# Antibody Fv changes against Burkholderia ambifaria L-rhamnose mutarotase

Target, L-rhamnose mutarotase: METIAFRMRLHPGKRDEYRRRHDAIWPELADALRAAGISDYWIFLDEDTHHLFAVLKRPIGHRIAQLAETDVMRRWWAYMADLMATGPDGRPVEKSLEPMFHLE

Starting Fv: VH: QVQLVQSGAEVKKPGASVKVSCKASGYTFTNLIINWVRQAPGQGLEWMGWINLNTGDTDYAQKVQGRVTMTADTSTSTAYMDLRSLRSDDTAVYYCARYIYFDDDSNGDVWGQGTTVTVSS VL: DIVMTQTPLSLSVTPGQPASISCKSSQSQNYVLRPDGLYWYLQKPGQPPQLLIYEVSKRASGVPDRFSGSGSGTDFTLKISRVEAEDVGIYYCMQIDNDTATFGQGTKVEIK

Here is the predicted structure of the unmutated complex.
Amino acid sequence: METIAFRMRLHPGKRDEYRRRHDAIWPELADALRAAGISDYWIFLDEDTHHLFAVLKRPIGHRIAQLAETDVMRRWWAYMADLMATGPDGRPVEKSLEPMFHLE
Amino acid sequence: QVQLVQSGAEVKKPGASVKVSCKASGYTFTNLIINWVRQAPGQGLEWMGWINLNTGDTDYAQKVQGRVTMTADTSTSTAYMDLRSLRSDDTAVYYCARYIYFDDDSNGDVWGQGTTVTVSS
Amino acid sequence: DIVMTQTPLSLSVTPGQPASISCKSSQSQNYVLRPDGLYWYLQKPGQPPQLLIYEVSKRASGVPDRFSGSGSGTDFTLKISRVEAEDVGIYYCMQIDNDTATFGQGTKVEIK
Repeated sequence: METIAFRMRLHPGKRDEYRRRHDAIWPELADALRAAGISDYWIFLDEDTHHLFAVLKRPIGHRIAQLAETDVMRRWWAYMADLMATGPDGRPVEKSLEPMFHLE
Repeated sequence: QVQLVQSGAEVKKPGASVKVSCKASGYTFTNLIINWVRQAPGQGLEWMGWINLNTGDTDYAQKVQGRVTMTADTSTSTAYMDLRSLRSDDTAVYYCARYIYFDDDSNGDVWGQGTTVTVSS
Repeated sequence: DIVMTQTPLSLSVTPGQPASISCKSSQSQNYVLRPDGLYWYLQKPGQPPQLLIYEVSKRASGVPDRFSGSGSGTDFTLKISRVEAEDVGIYYCMQIDNDTATFGQGTKVEIK
């Protein structure tokens, strides 16, 4: 099990809608995330910068690369794109974060 | 199916401006992001920037920053690229393009036909 | 700024023989959820570029299976298992990151 973190960016003023959509996360998407090996998935918002900080756990042999190829993950990205900063291909921007400290 | 149709060829003098249009048709109501790419005669492809037609979000290549403005008219599904202070090395074919989305077998990768802009004295 | 370097810049191939084009990015994308945005295009004279491969290894619709893409990190490869006359043109790799797209300088493929 390793802990991985990355950040995304929310459009200003979209906090409540972002939360509402995740509170109603599609069951098919939740199943796909778990099937990829993802657990303890948290997303935190810094309202001052509009950054979203995601933290999750994944095992050795996780299937996250295959998750990105699924129809449900692609539909979710398309569904969420109006709330989030995206790149030239329309997917939400993503920047991986380096672990700096872990206390067991 | 999405089609991108561009405005016709332009001949300009140095120091002028050019505005190229790119009209999307057959488009579903998912967000549409249009990229602009140019190609000088005998040269490679050069990405210039992009615009989201739904939000108006843009970003520009460093080389053209300050001289380019990309806009959209959502009522006509048309993207515009305005390049100012033209120089002879801006002579190129200008393409608009929509890159393939993961969820979009029906829309795919789409390129406009190209717009030739010639800058000469 | 991302730099995409293609090698070779020119390639002359006997018909029916394989061809291989390398594309090296100055920066790895290292996405967690998002796949690498690495594309391959073929441009024939007087035409817009035509997509061959997206997301490193996925063939676009209608692209023959003699075209394959591979790679990870900063090193990517397009292979043509048997070059045909219709494959002549200029091949470009392109990397899309969070903010920008960057083309390689192109590889001209000719039949010998």

The site centred on a target loop running from Thr86 to Glu94, flanked by helix residues such as Arg74 and Trp77 and strand residues Ile4 and Phe6. The heavy chain gathered around target Pro88, Asp89 and Arg74, while light-chain CDR-L1 hydrogen-bonded through its backbone to target Glu94. Numbering is sequential along each chain.

All structures and binding effects here, however reasonable they look, were computed rather than measured. Each step started from the parent, meaning the best design up to then.

## Step 1: heavy-chain F102A

Heavy-chain Phe102 lay against target Arg74, Trp77 and Arg91, with a backbone hydrogen bond to Arg74. Alanine was predicted to be tolerated, without gain, so the parent stayed. It touched only Arg74, but heavy-chain Tyr101 and light-chain Arg34 picked up target Trp77, perhaps compensating.

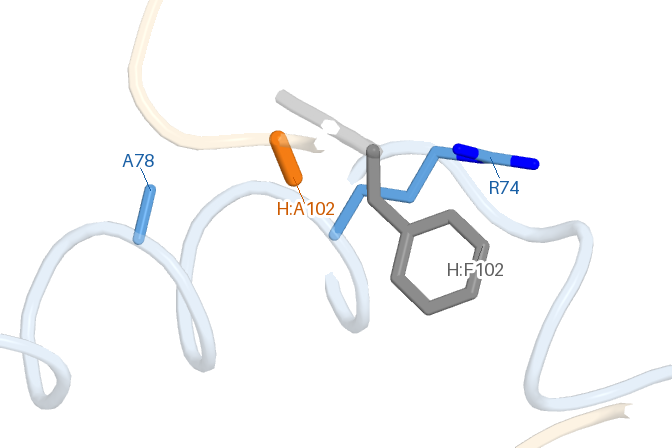
Heavy-chain F102A, with the old side chain (gray) overlaid on the new pose (orange) beside target Arg74 and Ala78 (blue). Each close-up shows one of several predicted models, with close polar atoms joined by dashes; the description keeps to bonds found in a majority of the models.

## Step 2: heavy-chain N35W

Heavy-chain Asn35 hydrogen-bonded to the backbone of target Pro88. The calculation favored tryptophan, and this design became the parent. The bond survived, while heavy-chain Trp47 and Tyr99 gained contact with target Pro88 and Asp89 respectively, suggesting a snugger fit around the loop.

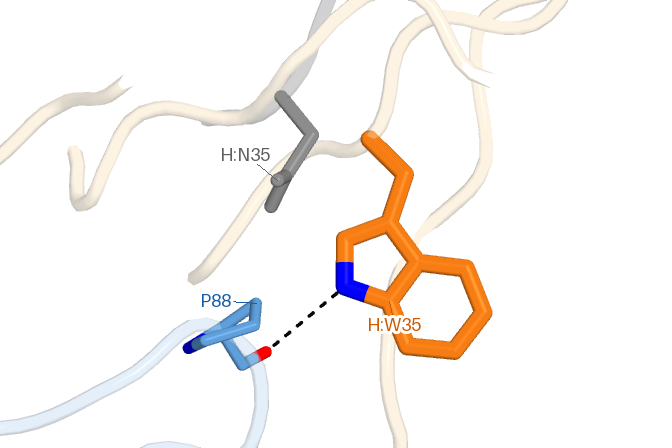
Heavy-chain N35W beside target Pro88.

## Step 3: heavy-chain Y101S

Heavy-chain Tyr101 now rested on target Ala78 and Gly90. The predicted effect of serine was neutral, and it was not kept. It found no lasting contact, so the ring's packing was probably dispensable.

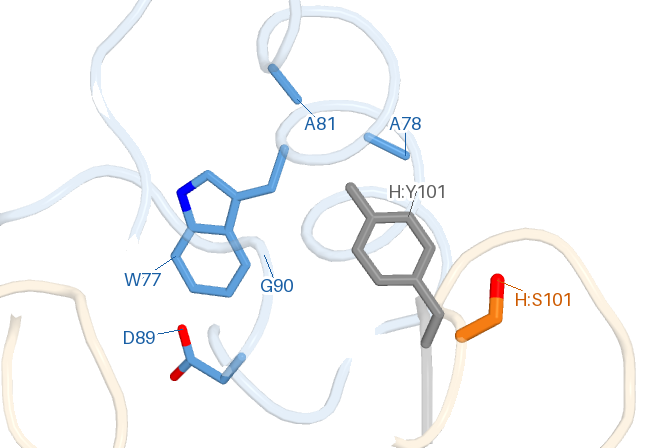
Heavy-chain Y101S with target Trp77, Ala78 and Gly90.

## Step 4: heavy-chain I33V + F102V, light-chain L33F + R34L

Heavy-chain Ile33 touched target Pro88, and Phe102 touched Arg74, Ala78 and Gly90. Light-chain Leu33 met target Phe6, while Arg34 formed a salt bridge with Asp89. By the model, binding was about as likely as before, and the parent stood.

Light-chain Phe33 reached a hydrophobic target pocket including Ile38, Tyr41, Leu56 and Ile64, and Leu34 met target Trp77. Heavy-chain Val33 held its contact but Val102 disengaged, so gains and losses may have cancelled.

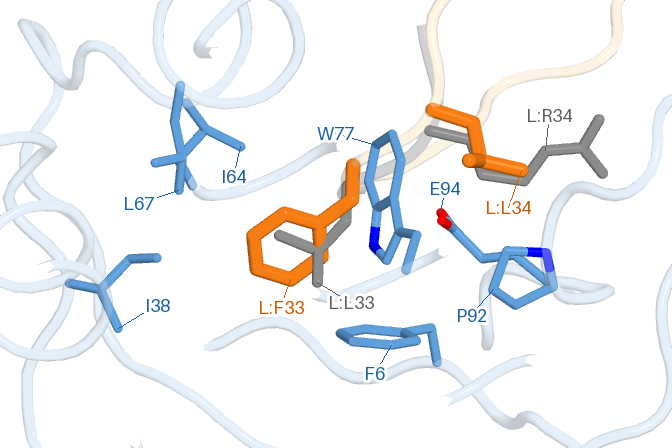
Light-chain L33F + R34L with target Phe6, Ile38, Ile64 and Trp77.

## Step 5: heavy-chain D103S + light-chain R34L

Heavy-chain Asp103 had no stable contact, while light-chain Arg34 paired with target Asp89 and leaned on Arg91 and Glu94. The combination was expected to enhance affinity and was carried forward.

Light-chain Leu34 traded the salt bridge for contact with target Trp77, keeping its backbone bond to Glu94. Heavy-chain Ser103 stayed free. Leucine may suit a spot between an indole and the positive target Arg91, though neither change was tested alone.

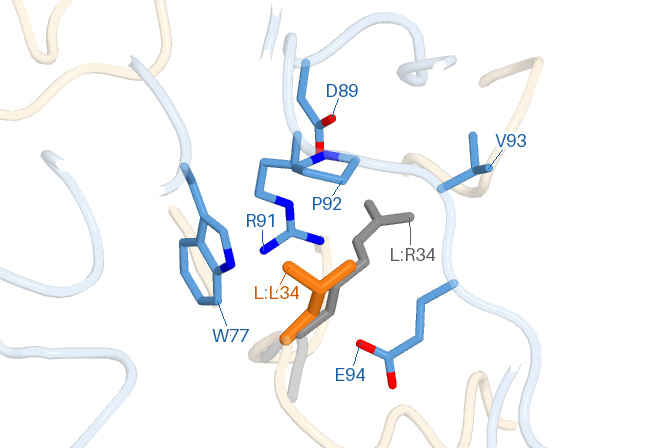
Light-chain R34L with target Trp77, Asp89, Arg91 and Glu94.

## Step 6: heavy-chain F102V, light-chain L33F + G37S + I96V

Heavy-chain Phe102 touched target Ala78. Light-chain Leu33 met target Phe6, Gly37 grazed Arg91, and Ile96 covered Pro88 and Asp89. The set was predicted to be damaging and was dropped.

Both valines kept the old contacts, and light-chain Ser37 bonded to target Asp89 and Arg91. Light-chain Phe33 entered the pocket, but positions 33 and 34 lost their backbone bonds to target Glu94, a plausible cost.

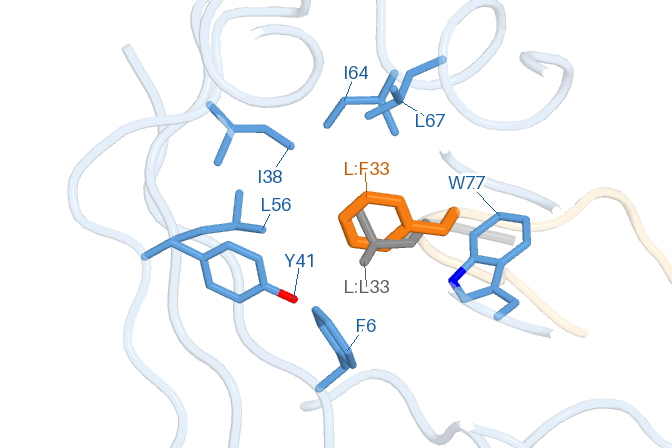
Light-chain L33F with target Phe6, Ile38, Leu56 and Trp77.

## Step 7: heavy-chain T55Q + light-chain P35Y

Heavy-chain Thr55 contacted target His11, and light-chain Pro35 sat against target Ala68 and Trp77. The predicted effect was strongly negative, so the parent remained.

Heavy-chain Gln55 hydrogen-bonded to target His11 and Ala81. Light-chain Tyr35 bonded to target Ala65 and Glu69 but left Trp77. Replacing a compact, rigid proline with a bulky ring may have strained CDR-L1, although the glutamine could share the blame.

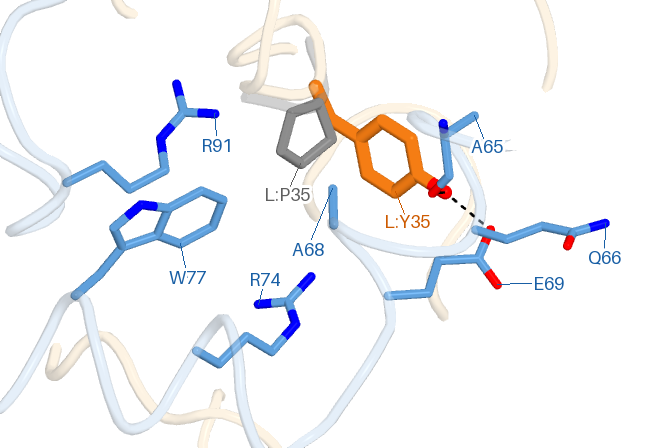
Light-chain P35Y with target Ala65, Ala68, Glu69 and Trp77.

## Step 8: heavy-chain Y101S + F102V

In this parent, heavy-chain Tyr101 engaged target Arg74, Trp77 and Arg91, and Phe102 touched Ala78. Losing both rings was predicted to be tolerated, but was not adopted. Heavy-chain Val102 took over Arg74 and Trp77 while Ser103 reached Ala78, suggesting that CDR-H3 could redistribute its contacts.

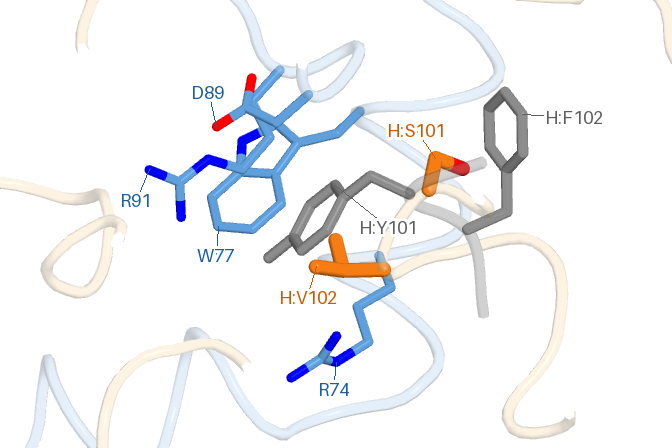
Heavy-chain Y101S + F102V, old binder overlaid on the new pose, with target Arg74, Trp77 and Asp89.

## Step 9: heavy-chain D57A + S106E, light-chain L33M + L34R

Heavy-chain Asp57 bonded to the backbone of target Thr86, while Ser106 had no regular partner. Light-chain Leu33 touched target Phe6, and Leu34 touched Trp77, Arg91 and Glu94. The calculation disfavored the set, which was discarded.

Light-chain Met33 added target Ile38, and Arg34 regained Asp89 but gave up Trp77. Neither new heavy-chain residue engaged. Losing the Trp77 packing or the Thr86 bond may have outweighed the salt bridge.

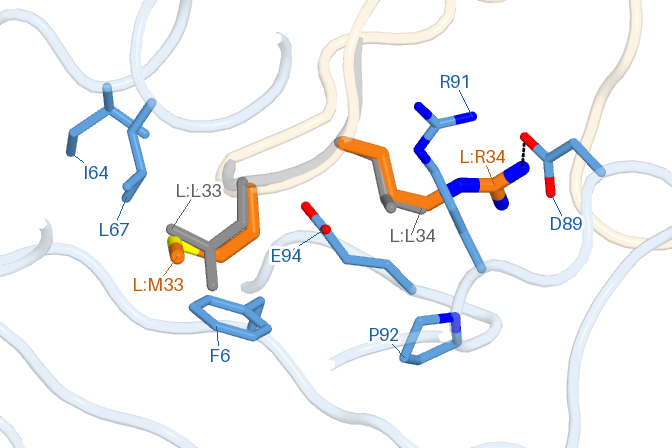
Light-chain L33M + L34R with target Phe6, Asp89 and Arg91.

## Step 10: heavy-chain Y99F + S103K, light-chain L33F + T100L

Heavy-chain Tyr99 lay on target Asp89, and Ser103 was free. Light-chain Leu33 met target Phe6, and Thr100 brushed Pro88. By the model, this variant was less likely to bind, and it was set aside.

Heavy-chain Phe99 kept its contact, and light-chain Phe33 occupied the pocket without touching target Phe6. The other two made no lasting contact. Heavy-chain Lys103 might have disliked target Arg74, but the contacts gave no clear cause.

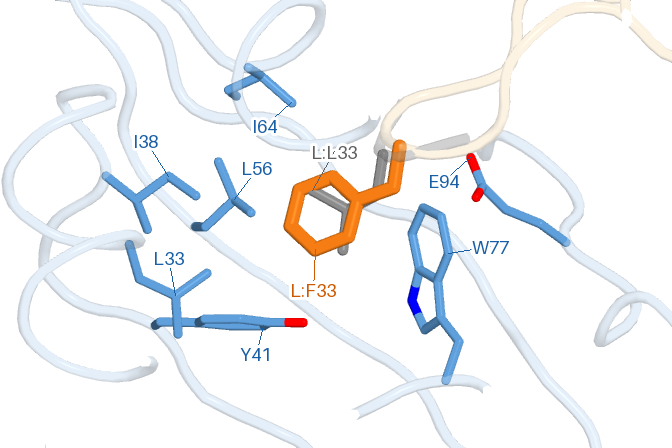
Light-chain L33F with target Ile38, Tyr41, Leu56 and Ile64.

## Step 11: light-chain L34Y

Light-chain Leu34 nestled against target Trp77, Arg91 and Glu94. Tyrosine was expected to reduce affinity, so leucine stayed. The ring kept those neighbours and bonded to target Pro92, but the backbone bond to Glu94 disappeared. Its bulk probably displaced the main chain.

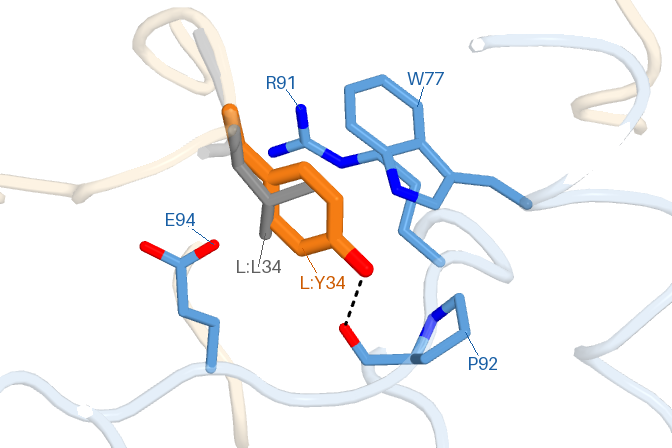
Light-chain L34Y with target Trp77, Pro92 and Glu94.

## Step 12: light-chain N30T + L34H + P35S + T100F

Light-chain Asn30 and Thr100 skimmed target Ser96 and Pro88 respectively, while Leu34 and Pro35 shared target Trp77. The calculation showed no clear preference, leaving the parent in place.

Light-chain Thr30 gained backbone bonding to target Ser96, Ser35 lost the proline's packing, and Phe100 found no partner. Unlike tyrosine, light-chain His34 bonded to target Pro92 while preserving the Glu94 bond, which may explain the tolerance.

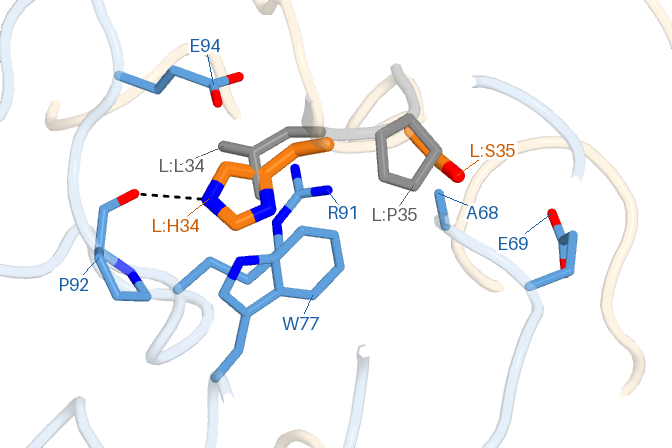
Light-chain L34H + P35S with target Ala68, Trp77, Pro92 and Glu94.

## Step 13: heavy-chain Y101E + S103Y

Heavy-chain Tyr101 contacted target Arg74, Trp77 and Arg91, whereas Ser103 was unengaged. Predicted binding hardly moved, and neither change was kept. Heavy-chain Glu101 let go while Tyr103 settled on target Arg74 and Ala78, so one ring perhaps stood in for the other.

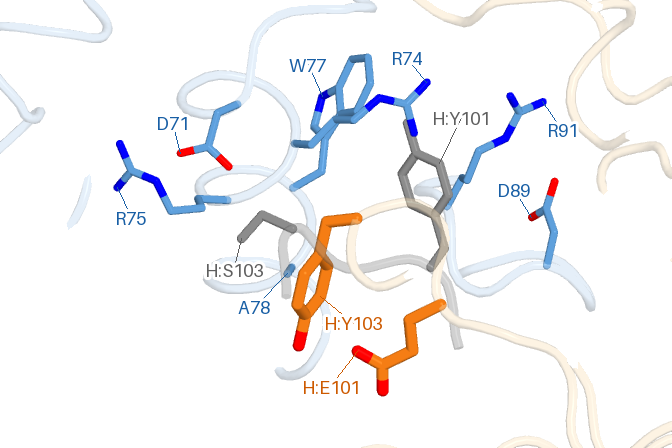
Heavy-chain Y101E + S103Y with target Arg74, Trp77 and Ala78.

## Step 14: heavy-chain Y101S + light-chain L33F

Heavy-chain Tyr101 again started on target Arg74, Trp77 and Arg91, and light-chain Leu33 on target Phe6. The pair was predicted to be merely tolerated, so the parent held. Light-chain Phe33 filled the pocket, but Leu34 lost target Trp77 and heavy-chain Ser101 touched only target Gly90, possibly offsetting the gain.

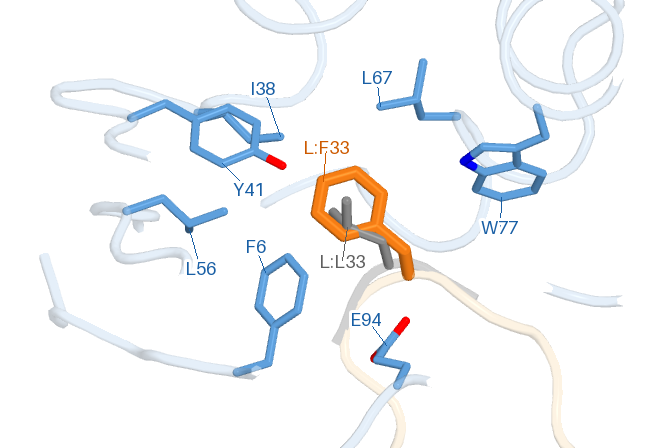
Light-chain L33F with target Phe6, Tyr41, Leu56 and Trp77.

## Step 15: heavy-chain I33L

Heavy-chain Ile33 rested on target Pro88. Leucine left expected affinity about level and was not retained. It only skimmed the target loop from Thr86 to Gly90, but heavy-chain Trp35 now pressed on Pro88, perhaps making up the difference.

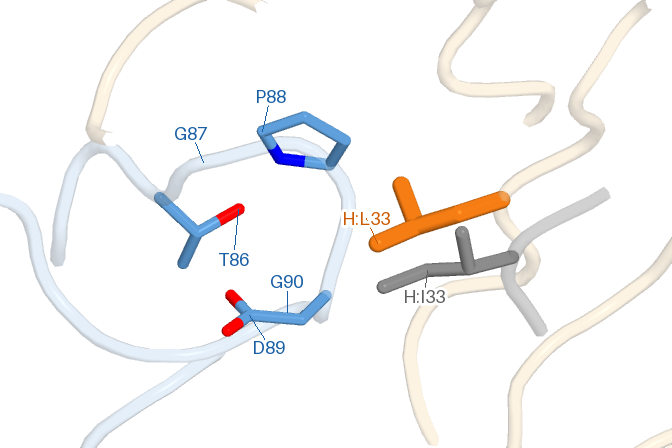
Heavy-chain I33L beside target Thr86 through Gly90.

## Step 16: heavy-chain F29Y + W35N, light-chain N30D + L33F

Heavy-chain Phe29 had no stable contact, and Trp35 bonded to the backbone of target Pro88. Light-chain Asn30 grazed target Ser96, and Leu33 met Phe6. The set was predicted to be advantageous and became the parent.

Light-chain Phe33 contacted target Phe6, Leu33, Ile38, Tyr41, Leu56, Ile64 and Leu67 with its Glu94 bond intact, and light-chain Asp30 bonded through its backbone to target Ser96. Heavy-chain Asn35 kept the Pro88 bond, Tyr29 stayed free, and Phe102 gained a backbone bond to target Asp89. Filling the pocket while keeping CDR-L1 anchored probably helped, but no single change was isolated.

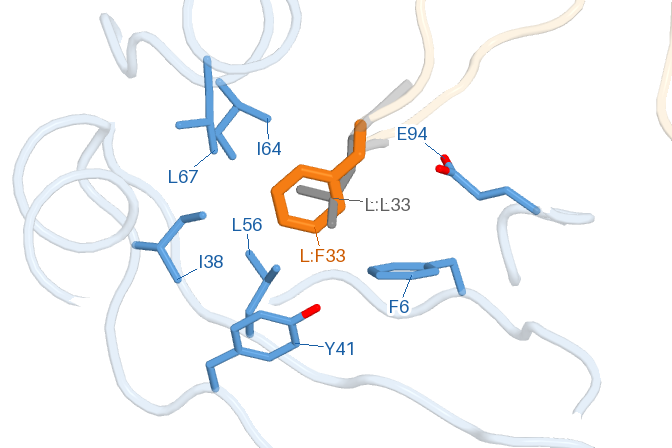
Light-chain L33F with target Phe6, Ile38, Tyr41, Leu67 and Glu94.

## The resulting design and what the target wants

The best design came from step 16: VH: QVQLVQSGAEVKKPGASVKVSCKASGYTYTNLIINWVRQAPGQGLEWMGWINLNTGDTDYAQKVQGRVTMTADTSTSTAYMDLRSLRSDDTAVYYCARYIYFSDDSNGDVWGQGTTVTVSS VL: DIVMTQTPLSLSVTPGQPASISCKSSQSQDYVFLPDGLYWYLQKPGQPPQLLIYEVSKRASGVPDRFSGSGSGTDFTLKISRVEAEDVGIYYCMQIDNDTATFGQGTKVEIK

It carried heavy-chain F29Y + D103S and light-chain N30D + L33F + R34L, with heavy-chain N35W reverted. By the model, it was far more likely to bind than the start, and its interface was predicted with confidence.

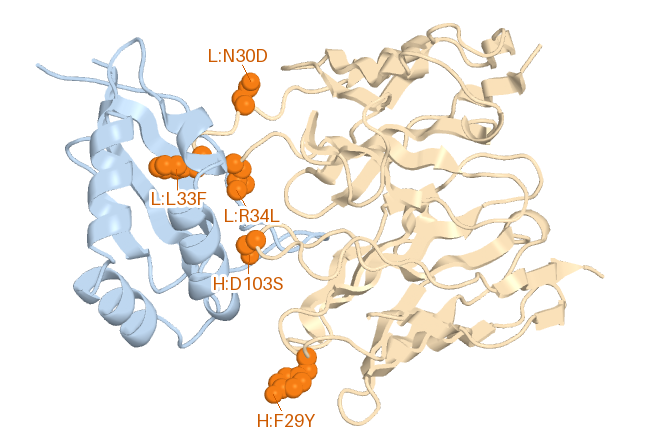
The final complex, with the target pale blue, the binder pale orange and side chains differing from the start as orange spheres.

The predictions favored keeping the backbone of light-chain residues 32 to 34 bonded to target Glu94, as both variants that lost such bonds fared worse. At light-chain 34, they favored leucine against target Trp77, accepted histidine within a set, and disfavored tyrosine. At light-chain 33, phenylalanine reached the hydrophobic pocket, but it appeared in better, level and worse designs, so its value seemed to depend on its partners. Light-chain 35 looked safest kept small.

Around target Pro88, the predictions favored a hydrogen-bond donor at heavy-chain 35, supported by nonpolar heavy-chain Ile33 and Trp50 and light-chain Ile96. Heavy-chain 101 to 103 accepted varied side chains. The main thing to avoid appeared to be bulky tyrosine at light-chain 34 or 35, where new hydrogen bonds came with lost anchoring or packing and weaker predicted binding.